Engineer: The target is dihydrofolate reductase from Lachnospiraceae.
Target sequence: MILIAAVDSAWAIGKGGRLLVKIPRDQKLFLEETLGKTVIMGRKTFLDLPGQQPLYGRRNIVLSRSPEFAPKGVTVCHSIGEVLREVRELPRDEVFVCGGESIYRDFLPYADSAEITKIDYLYDGDRFFPNLDRDSEWELTRESEEETYFDLPFSFCRYERKSGGMRIE
Starting binder sequence: QKRKFNEKDKKEAREISEELSEEAKEAVKNANEKNVGVVLQRLYLFLEFLEEYAERGDEFEPYYEEMKQMIQDLKESQ

Backbone model:
């Protein structure tokens, strides 16, 4: 299980239900990494997708407490346990957690790695990814060269959980 | 209301717009019944960036309109 996110200097991921910034290279990488695989997201993250449509070419799993939430083309789960059962037999490197804040927090114990786009700027964010630089169970194992988008510096980082992610039995 | 691009940013926005247009053309060229949904998703992603650029510089409107037309043509060919 892989967490995938873009964060600012304070590990913020969004404000007011929106991403802090969209970077073409980051969005293209997300598509390329997840294509043909499985994505897990919260209801709010799904509703912010273009046209409120599932991500094509991927198996979409949406976690929602709402019993009436049933969009076409997605698997709706109502608990973390349901999600974990749904993906139990899948290759762990083909399952991606795409946010938001509560979803990242809830799935962090089960994740093997995190693909983190680090944006070298401090936004006024109100939603956060758990700070992996302050988590002794996680280590930075790869960092790309710095790139820019309109003078906004960013890099692609991989974090790995030292003991691997927990498994549901 | 979006802040307009300065001349340095126009250069980068132009470079990105050209890249997205070329990637879209290649994706459409290689589209088939099995992958057309993924191609459309990619084009809608590109359209979102080009829409923002068109709001910040009139010179980007043709890229946005071209991408819209590619999406329409692909949908009609299905």
């Amino acid at each position: 299980m892989i967490l995938i996110a873009a964060v600012d200097s304070a590990w913020a991921i969004g404000k007011g239900g929106r991403l802090l910034v969209k970077i073409p290279r980051d969005q293209k990488l997300f598509l390329e990494e997840t294509l043909g695989k499985t994505v897990i997201m919260g209801r709010k993250t799904f509703l912010d997708l273009p046209g409120q449509q599932p991500l094509y070419g991927r198996r979409n799993i949406v976690l929602s407490r709402s019993p009436e939430f049933a969009p076409k083309g997605v698997t709706v789960c109502h608990s973390i346990g349901e999600v974990l059962r749904e993906v139990r037999e899948l290759p762990r490197d083909e399952v991606f957690v795409c946010g938001g804040e509560s979803i990242y927090r809830d799935f962090l114990p089960y994740a093997d790695s995190a693909e983190i786009t680090k944006i070298d700027y401090l936004y006024d964010g109100d939603r956060f990814f758990p700070n992996l630089d302050r988590d002794s169970e996680w280590e930075l194992t790869r960092e790309s060269e710095e790139e820019t988008y309109f003078d906004l510096p960013f890099s692609f980082c991989r974090y790995e959980r030292k003991s691997g992610g927990m498994r549901i039995e | 209301q979006k802040r307009k691009f300065n001349e340095k940013d126009k250069k980068e926005a132009r470079e990105i717009s050209e890249e997205l247009s070329e990637e879209a053309k290649e994706a459409v060229k290689n589209a088939n019944e099995k992958n057309v949904g993924v191609v459309l998703q990619r084009l809608y992603l590109f359209l979102e960036f080009l829409e923002e650029y068109a709001e910040r510089g009139d010179e980007f409107e043709p890229y946005y309109e071209e991408m819209k037309q590619m999406i329409q043509d692909l949908k009609e060919s299905q």
The structures and binding effects discussed here are all computed, not measured, so experiments could turn out differently.

Engineer: Trial 1 pairs F5I with Q41I. In the starting design, which is the current lead, the binder's Phe5 sits in a loop and packs on the target's Phe150. Gln41, in helix 2, packs on the target's Leu55 and Tyr56 and hydrogen-bonds to the backbone of Tyr56. Were the binder to carry both replacements, how would it fare against the current lead?

Analyst: Likely worse, so the lead stays as it was. Ile5 has no steady contact with the target, and Ile41 keeps only the packing on Tyr56. A plausible reason is that isoleucine has no polar group to replace glutamine's hydrogen bond, though the pair doesn't show which replacement costs more.

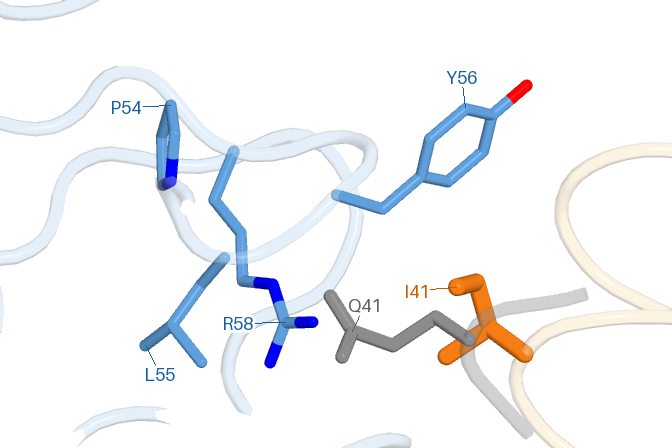
Close-up of Q41I, with the old side chain in gray, the new one in orange and the target's Pro54, Leu55, Tyr56 and Arg58 in blue. These views use one predicted model apiece and draw its polar contacts as dashes; the text counts only contacts that most of the models share.

Engineer: Trial 2 combines I16W, V38K and E48D. In helix 1, Ile16 packs on the target's Tyr149 and Phe150. In helix 2, Val38 packs on Leu35 and Tyr56, while Glu48 packs on Lys22 and forms a salt bridge with it. Do these make a weaker binder?

Analyst: Yes, far weaker by prediction, and none is carried forward. Trp16 packs on the target's Pro24 and Tyr149 but no longer on Phe150. Lys38 gains a salt bridge with Glu32 yet loses Tyr56, and Asp48 keeps its salt bridge but not its packing. Perhaps the bulk of tryptophan fits poorly beside Phe150, but the three effects can't be separated.

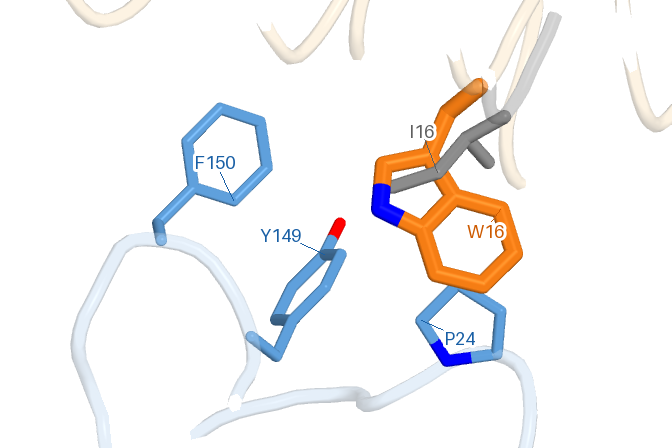
Close-up of I16W, with the old side chain in gray, the new one in orange and the target's Pro24, Tyr149 and Phe150 in blue.

Engineer: Trial 3 brings E12L, E23D and Y53D. Glu12, in helix 1, packs on the target's Phe150 and hydrogen-bonds to its backbone. Glu23, in the same helix, forms a salt bridge with Lys28. Tyr53, in helix 2, hydrogen-bonds to Tyr149 and packs on Phe150. Do the replacements reduce binding?

Analyst: Yes, the model expects a large reduction, and the lead is unchanged. It can't place this version reliably against the target, so there are no new contacts to interpret. One likely factor is that leucine can't make Glu12's hydrogen bond, but the blame can't be divided among the three.

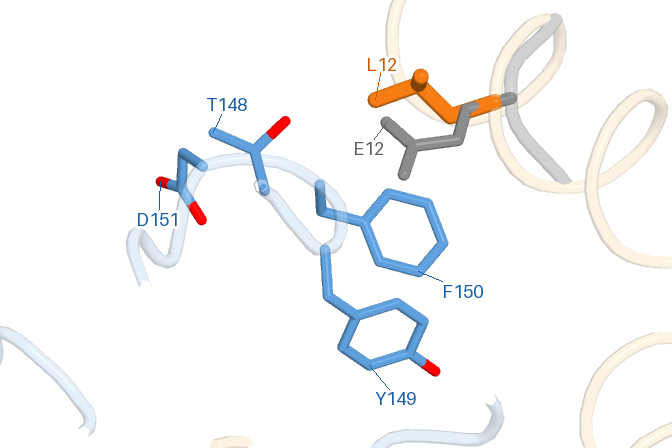
Close-up of E12L, with the old side chain in gray, the new one in orange and the target's Thr148, Tyr149, Phe150 and Asp151 in blue.

Engineer: Trial 4 is D9P with F49I. Asp9, in helix 1, packs on the target's Phe150. Phe49, in helix 2, packs on Lys22, Ile23, Pro24 and Gln27. Were the binder to carry both, how would it compare with the current lead?

Analyst: Likely far worse, so neither is kept. Pro9 still packs on Phe150, but Ile49 reaches only Pro24, and the binder's Glu19 loses a salt bridge with the target's Lys28. The smaller, non-aromatic isoleucine probably covers less of the target than phenylalanine did, although D9P may also contribute.

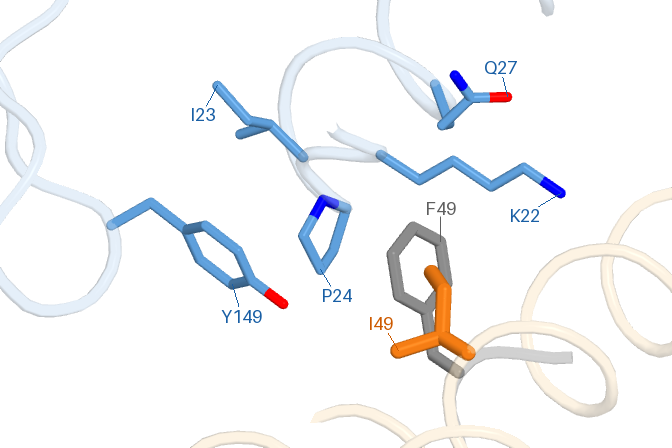
Close-up of F49I, with the old side chain in gray, the new one in orange and the target's Lys22, Ile23, Pro24, Gln27 and Tyr149 in blue.

Engineer: Trial 5 tries D9F and Y53I. The old Asp9 packs on the target's Phe150. The old Tyr53 packs there too and hydrogen-bonds to Tyr149. Does this pair make a weaker binder?

Analyst: Yes, much weaker in the predictions, and the lead stands. Phe9 packs on both Phe150 and Asp151, but Ile53 has no steady contact. Elsewhere, the binder's Glu19 loses its salt bridge with Lys28, and Phe46 and Glu48 lose their packing on lysines. Isoleucine can't supply tyrosine's hydrogen bond, which may explain part of the loss.

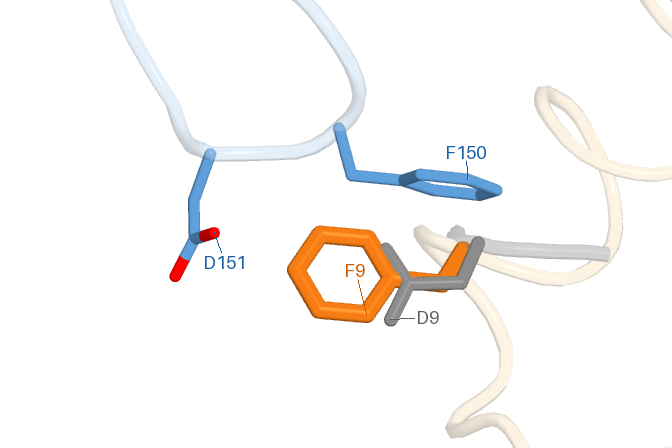
Close-up of D9F, with the old side chain in gray, the new one in orange and the target's Phe150 and Asp151 in blue.

Engineer: Trial 6 is a single replacement, F46D. Phe46, in helix 2, packs on the target's Lys28. Does losing that ring reduce binding?

Analyst: No, binding is predicted to increase, and F46D is carried forward into a new lead. Asp46 makes no steady contact itself. Gln41 gains a hydrogen bond to the backbone of Pro54, while Glu48 loses its packing on Lys22. A negative charge may suit the neighborhood of Lys28, but the contacts don't fully account for the gain.

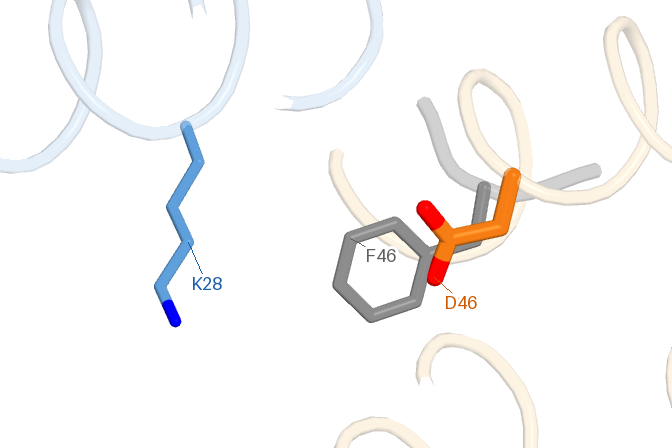
Close-up of F46D, with the old side chain in gray, the new one in orange and the target's Lys28 in blue.

Engineer: Trial 7 returns to F5I, now with Q41F. Phe5 still packs on the target's Phe150. In this lead, Gln41 packs on Tyr56 and hydrogen-bonds to Arg58 and to the backbones of Pro54 and Tyr56. How would the binder fare with both?

Analyst: Likely far worse than the current lead, which doesn't change. Ile5 again finds no steady contact. Phe41 packs on Leu31 and Tyr56 but makes none of the hydrogen bonds. The likely lesson is that greasy packing doesn't repay the lost polar contacts, though F5I shares the blame.

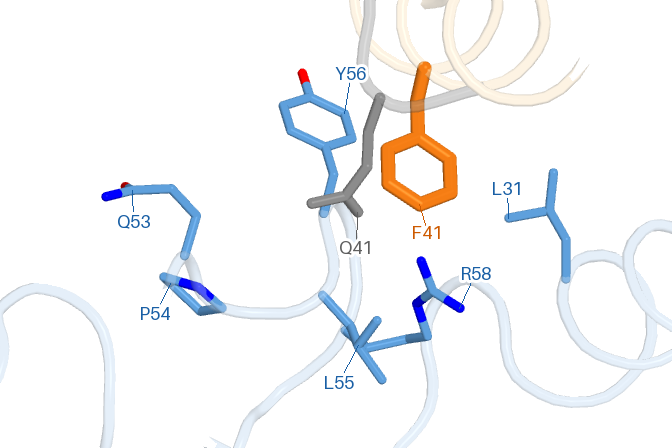
Close-up of Q41F, with the old side chain in gray, the new one in orange and the target's Leu31, Gln53, Pro54, Leu55, Tyr56 and Arg58 in blue.

Engineer: Trial 8 sets D9K beside E48L. Asp9 packs on the target's Phe150 but lies close to Asp151, which has the same charge. Glu48 holds a salt bridge with Lys22. Is the result a weaker binder?

Analyst: Yes, far weaker according to the model, so both are dropped. Lys9 still packs on Phe150, but Leu48 has only marginal contact with Lys22, and Gln41 loses its hydrogen bond to the backbone of Pro54. Uncharged leucine can't pair with Lys22, a probable cost. Removing the like charges at position 9 doesn't rescue the pair.

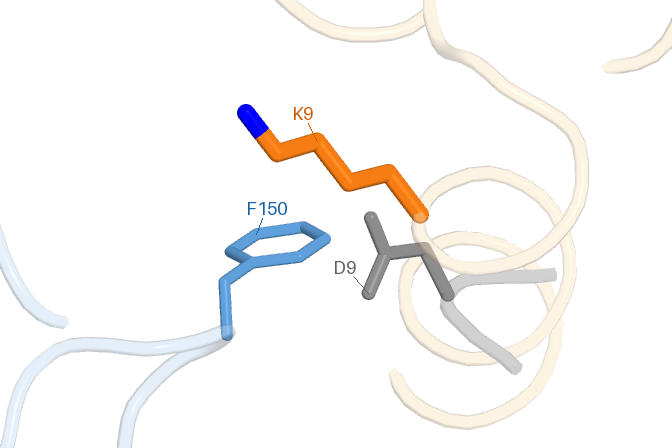
Close-up of D9K, with the old side chain in gray, the new one in orange and the target's Phe150 in blue.

Engineer: Trial 9 is A13M alone. Ala13, in helix 1, packs on the target's Phe150. Does a larger side chain there reduce binding?

Analyst: Yes, by a large margin in the predictions, and alanine stays. Met13 still packs on Phe150, and the binder's Arg3 gains a salt bridge with Asp151. But Tyr53 loses its packing on Phe150, Gln41 loses its hydrogen bonds to the backbones of Pro54 and Tyr56, and Arg42 ends up near the like-charged Lys28. Methionine is probably too big for this spot.

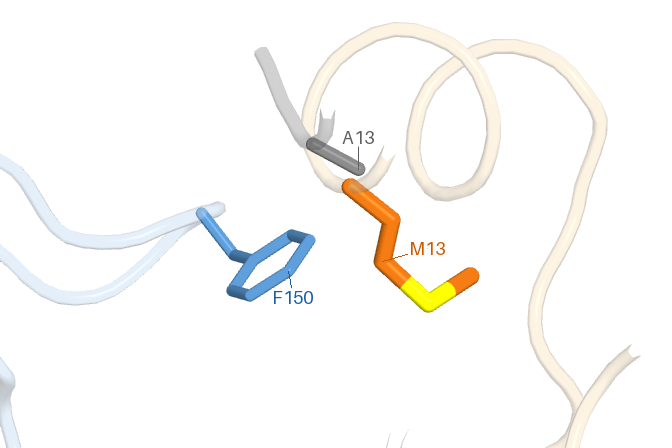
Close-up of A13M, with the old side chain in gray, the new one in orange and the target's Phe150 in blue.

Engineer: Trial 10 joins L20W and R42Y. Leu20, in helix 1, has no steady contact with the target. Arg42, in helix 2, packs on Leu31. How would the binder fare with both?

Analyst: Likely better than the current lead, so both are carried forward. Trp20 packs on the target's Pro24, and Tyr42 packs on Lys28 and Leu31. Asp46 now forms a salt bridge with Lys28, although Glu23 loses its own. The two aromatic side chains probably add contact surface, but their shares can't be separated.

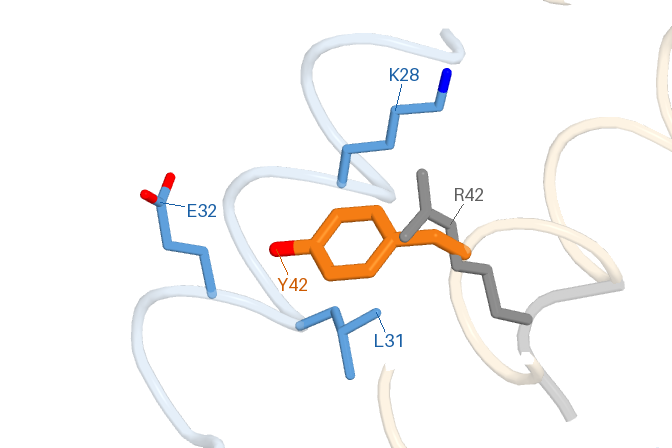
Close-up of R42Y, with the old side chain in gray, the new one in orange and the target's Lys28, Leu31 and Glu32 in blue.

Engineer: Trial 11 is L45W with F49Y, both in helix 2. Leu45 packs on the target's Gln27 and Lys28, and Phe49 on Lys22, Ile23, Pro24 and Gln27. Do they make a weaker binder?

Analyst: Yes, far weaker by prediction, and the lead is kept. Tyr49 retains all of the packing and adds a hydrogen bond to Gln27. Trp45 packs on Gln27, Leu31 and Pro50, but no longer on Lys28, and Asp46 loses its salt bridge there. Tryptophan's bulk may disturb its surroundings, though no trial tests it alone.

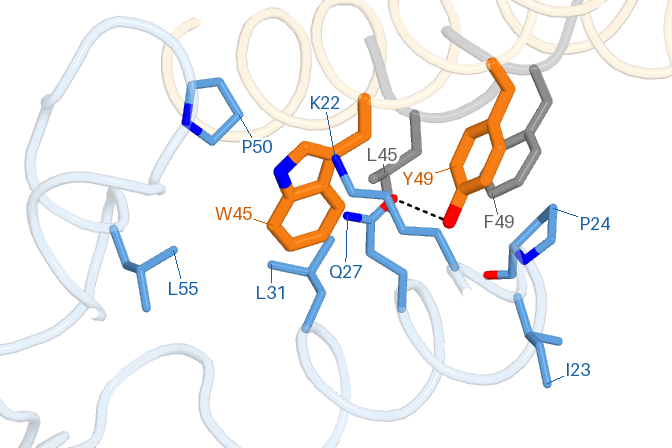
Close-up of F49Y and L45W, with the old side chains in gray, the new ones in orange and the target's Lys22, Ile23, Pro24, Gln27, Leu31, Pro50 and Leu55 in blue.

Engineer: Trial 12 combines Q41E, L45T and F49G. In this lead, Gln41 packs on the target's Leu31 and Tyr56; Leu45 and Phe49 pack as they did before trial 11. Do these replacements reduce binding?

Analyst: Yes, a large reduction is expected, and none is kept. Glu41 gains a salt bridge with Arg58 but loses Tyr56. Thr45 packs on Pro24, Gln27 and Lys28, while Gly49 touches nothing steadily. Glycine has no side chain to cover the target, which probably hurts, but the three changes remain entangled.

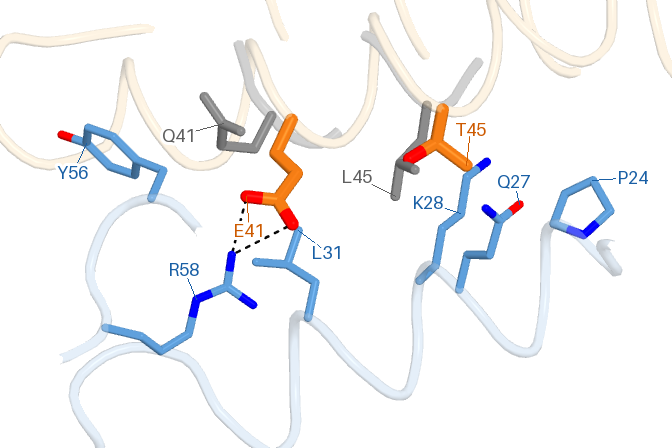
Close-up of Q41E and L45T, with the old side chains in gray, the new ones in orange and the target's Pro24, Gln27, Lys28, Leu31, Tyr56 and Arg58 in blue.

Engineer: Trial 13 is D46N alone. Asp46 forms a salt bridge with the target's Lys28. How would the binder fare with the neutral version?

Analyst: Likely on par with the current lead, which keeps Asp46. Asn46 replaces the salt bridge with a hydrogen bond to Lys28, and Tyr42 gains packing and a hydrogen bond at Glu32. Polarity may matter more here than full charge.

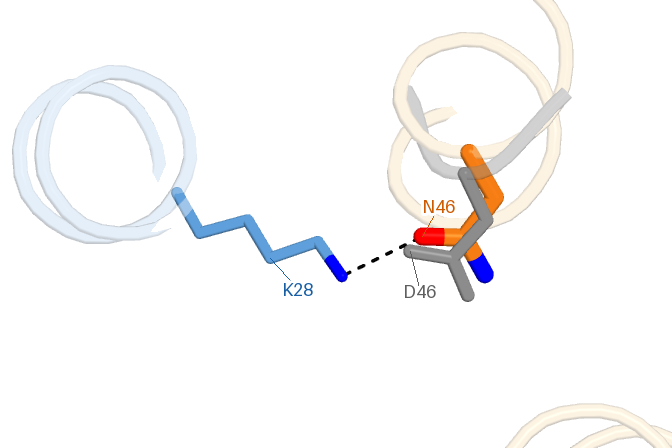
Close-up of D46N, with the old side chain in gray, the new one in orange and the target's Lys28 in blue.

Engineer: Trial 14 tests F5V by itself. Phe5 packs on the target's Phe150. Does valine make a weaker binder?

Analyst: Yes, weaker by prediction, so phenylalanine stays. Val5 has no steady contact, and the new contacts between Tyr42 and Glu32 don't make up for it. Valine is probably too small to replace the aromatic ring.

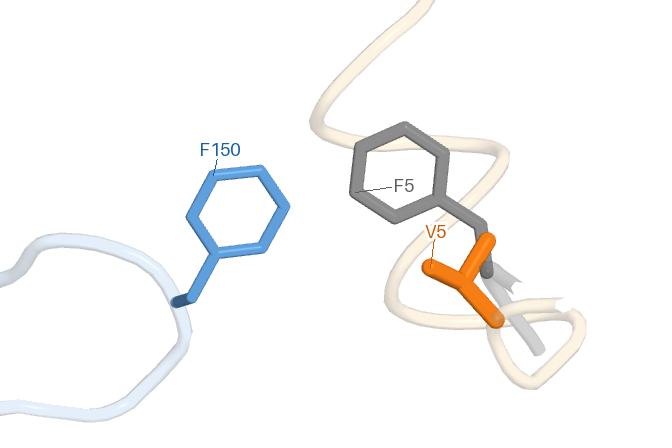
Close-up of F5V, with the old side chain in gray, the new one in orange and the target's Phe150 in blue.

Engineer: Trial 15 groups D9E, V28I and F49H. Asp9 packs on the target's Phe150. Val28, in helix 1, has no steady contact. Phe49 packs on Lys22, Ile23, Pro24 and Gln27. Do they reduce binding?

Analyst: No, the model expects an increase, and all three are carried forward. Glu9 still packs on Phe150, and Ile28 still touches nothing steadily. His49 packs on Lys22 and Pro24 and hydrogen-bonds to Gln27, while Tyr42 gains contact with Glu32. Histidine may help by being both aromatic and polar, but the trial doesn't isolate it.

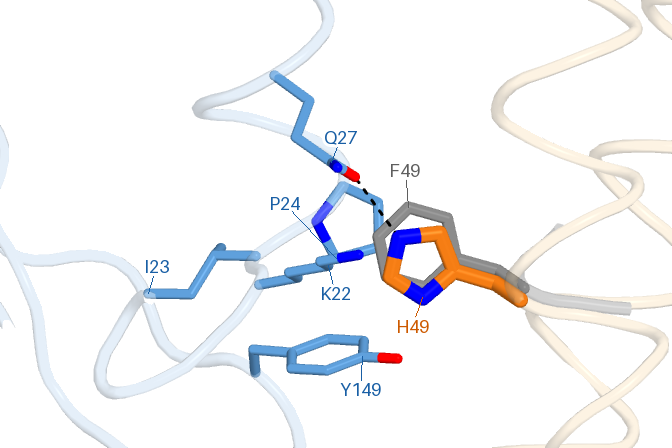
Close-up of F49H, with the old side chain in gray, the new one in orange and the target's Lys22, Ile23, Pro24, Gln27 and Tyr149 in blue.

Engineer: Which design is the overall best?

Analyst: The one from trial 15, predicted to be far better than the start. It carries D9E, L20W, V28I, R42Y, F46D and F49H.
Final binder sequence: QKRKFNEKEKKEAREISEEWSEEAKEAIKNANEKNVGVVLQYLYLDLEHLEEYAERGDEFEPYYEEMKQMIQDLKESQ

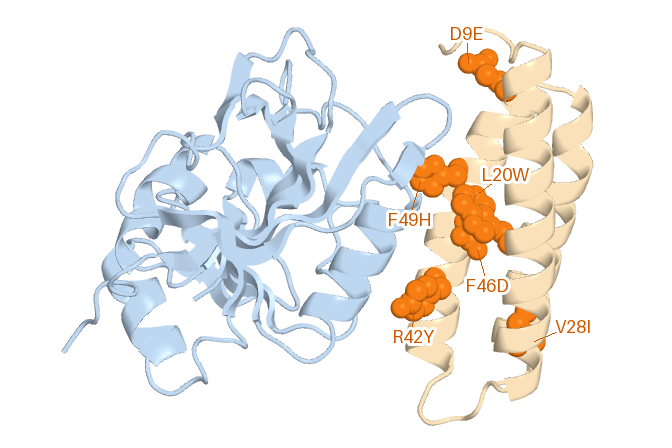
The whole final complex, with the target in pale blue, the binder in pale orange and the side chains that differ from the start as orange spheres.

Engineer: What does this target want from a binder?

Analyst: Around the target's Phe150, the predictions favor an aromatic ring at position 5 and a small residue at 13; those two lessons come from single replacements. They also favor keeping Glu12, Ile16 and Tyr53, whose replacements fared badly, but only in combinations. At position 9, glutamate appears in the best design, while proline, phenylalanine and lysine appear only in losing pairs.

Along the target's Lys22 to Glu32 stretch, the best design uses aromatic side chains at 20, 42 and 49, with histidine adding a hydrogen bond at 49. Leucine at 45 seems worth keeping. Position 46 favors a polar side chain near Lys28, with aspartate and asparagine about equal, and Glu48 suits Lys22. Near Tyr56, Gln41 outlasts isoleucine, phenylalanine and glutamate, though each was tried alongside other changes.

What to avoid, then, is shrinking Phe5, enlarging Ala13, or giving up polar contacts for greasy bulk. A new contact alone is a poor guide: several losing trials gained a salt bridge or hydrogen bond and were still predicted to bind less well.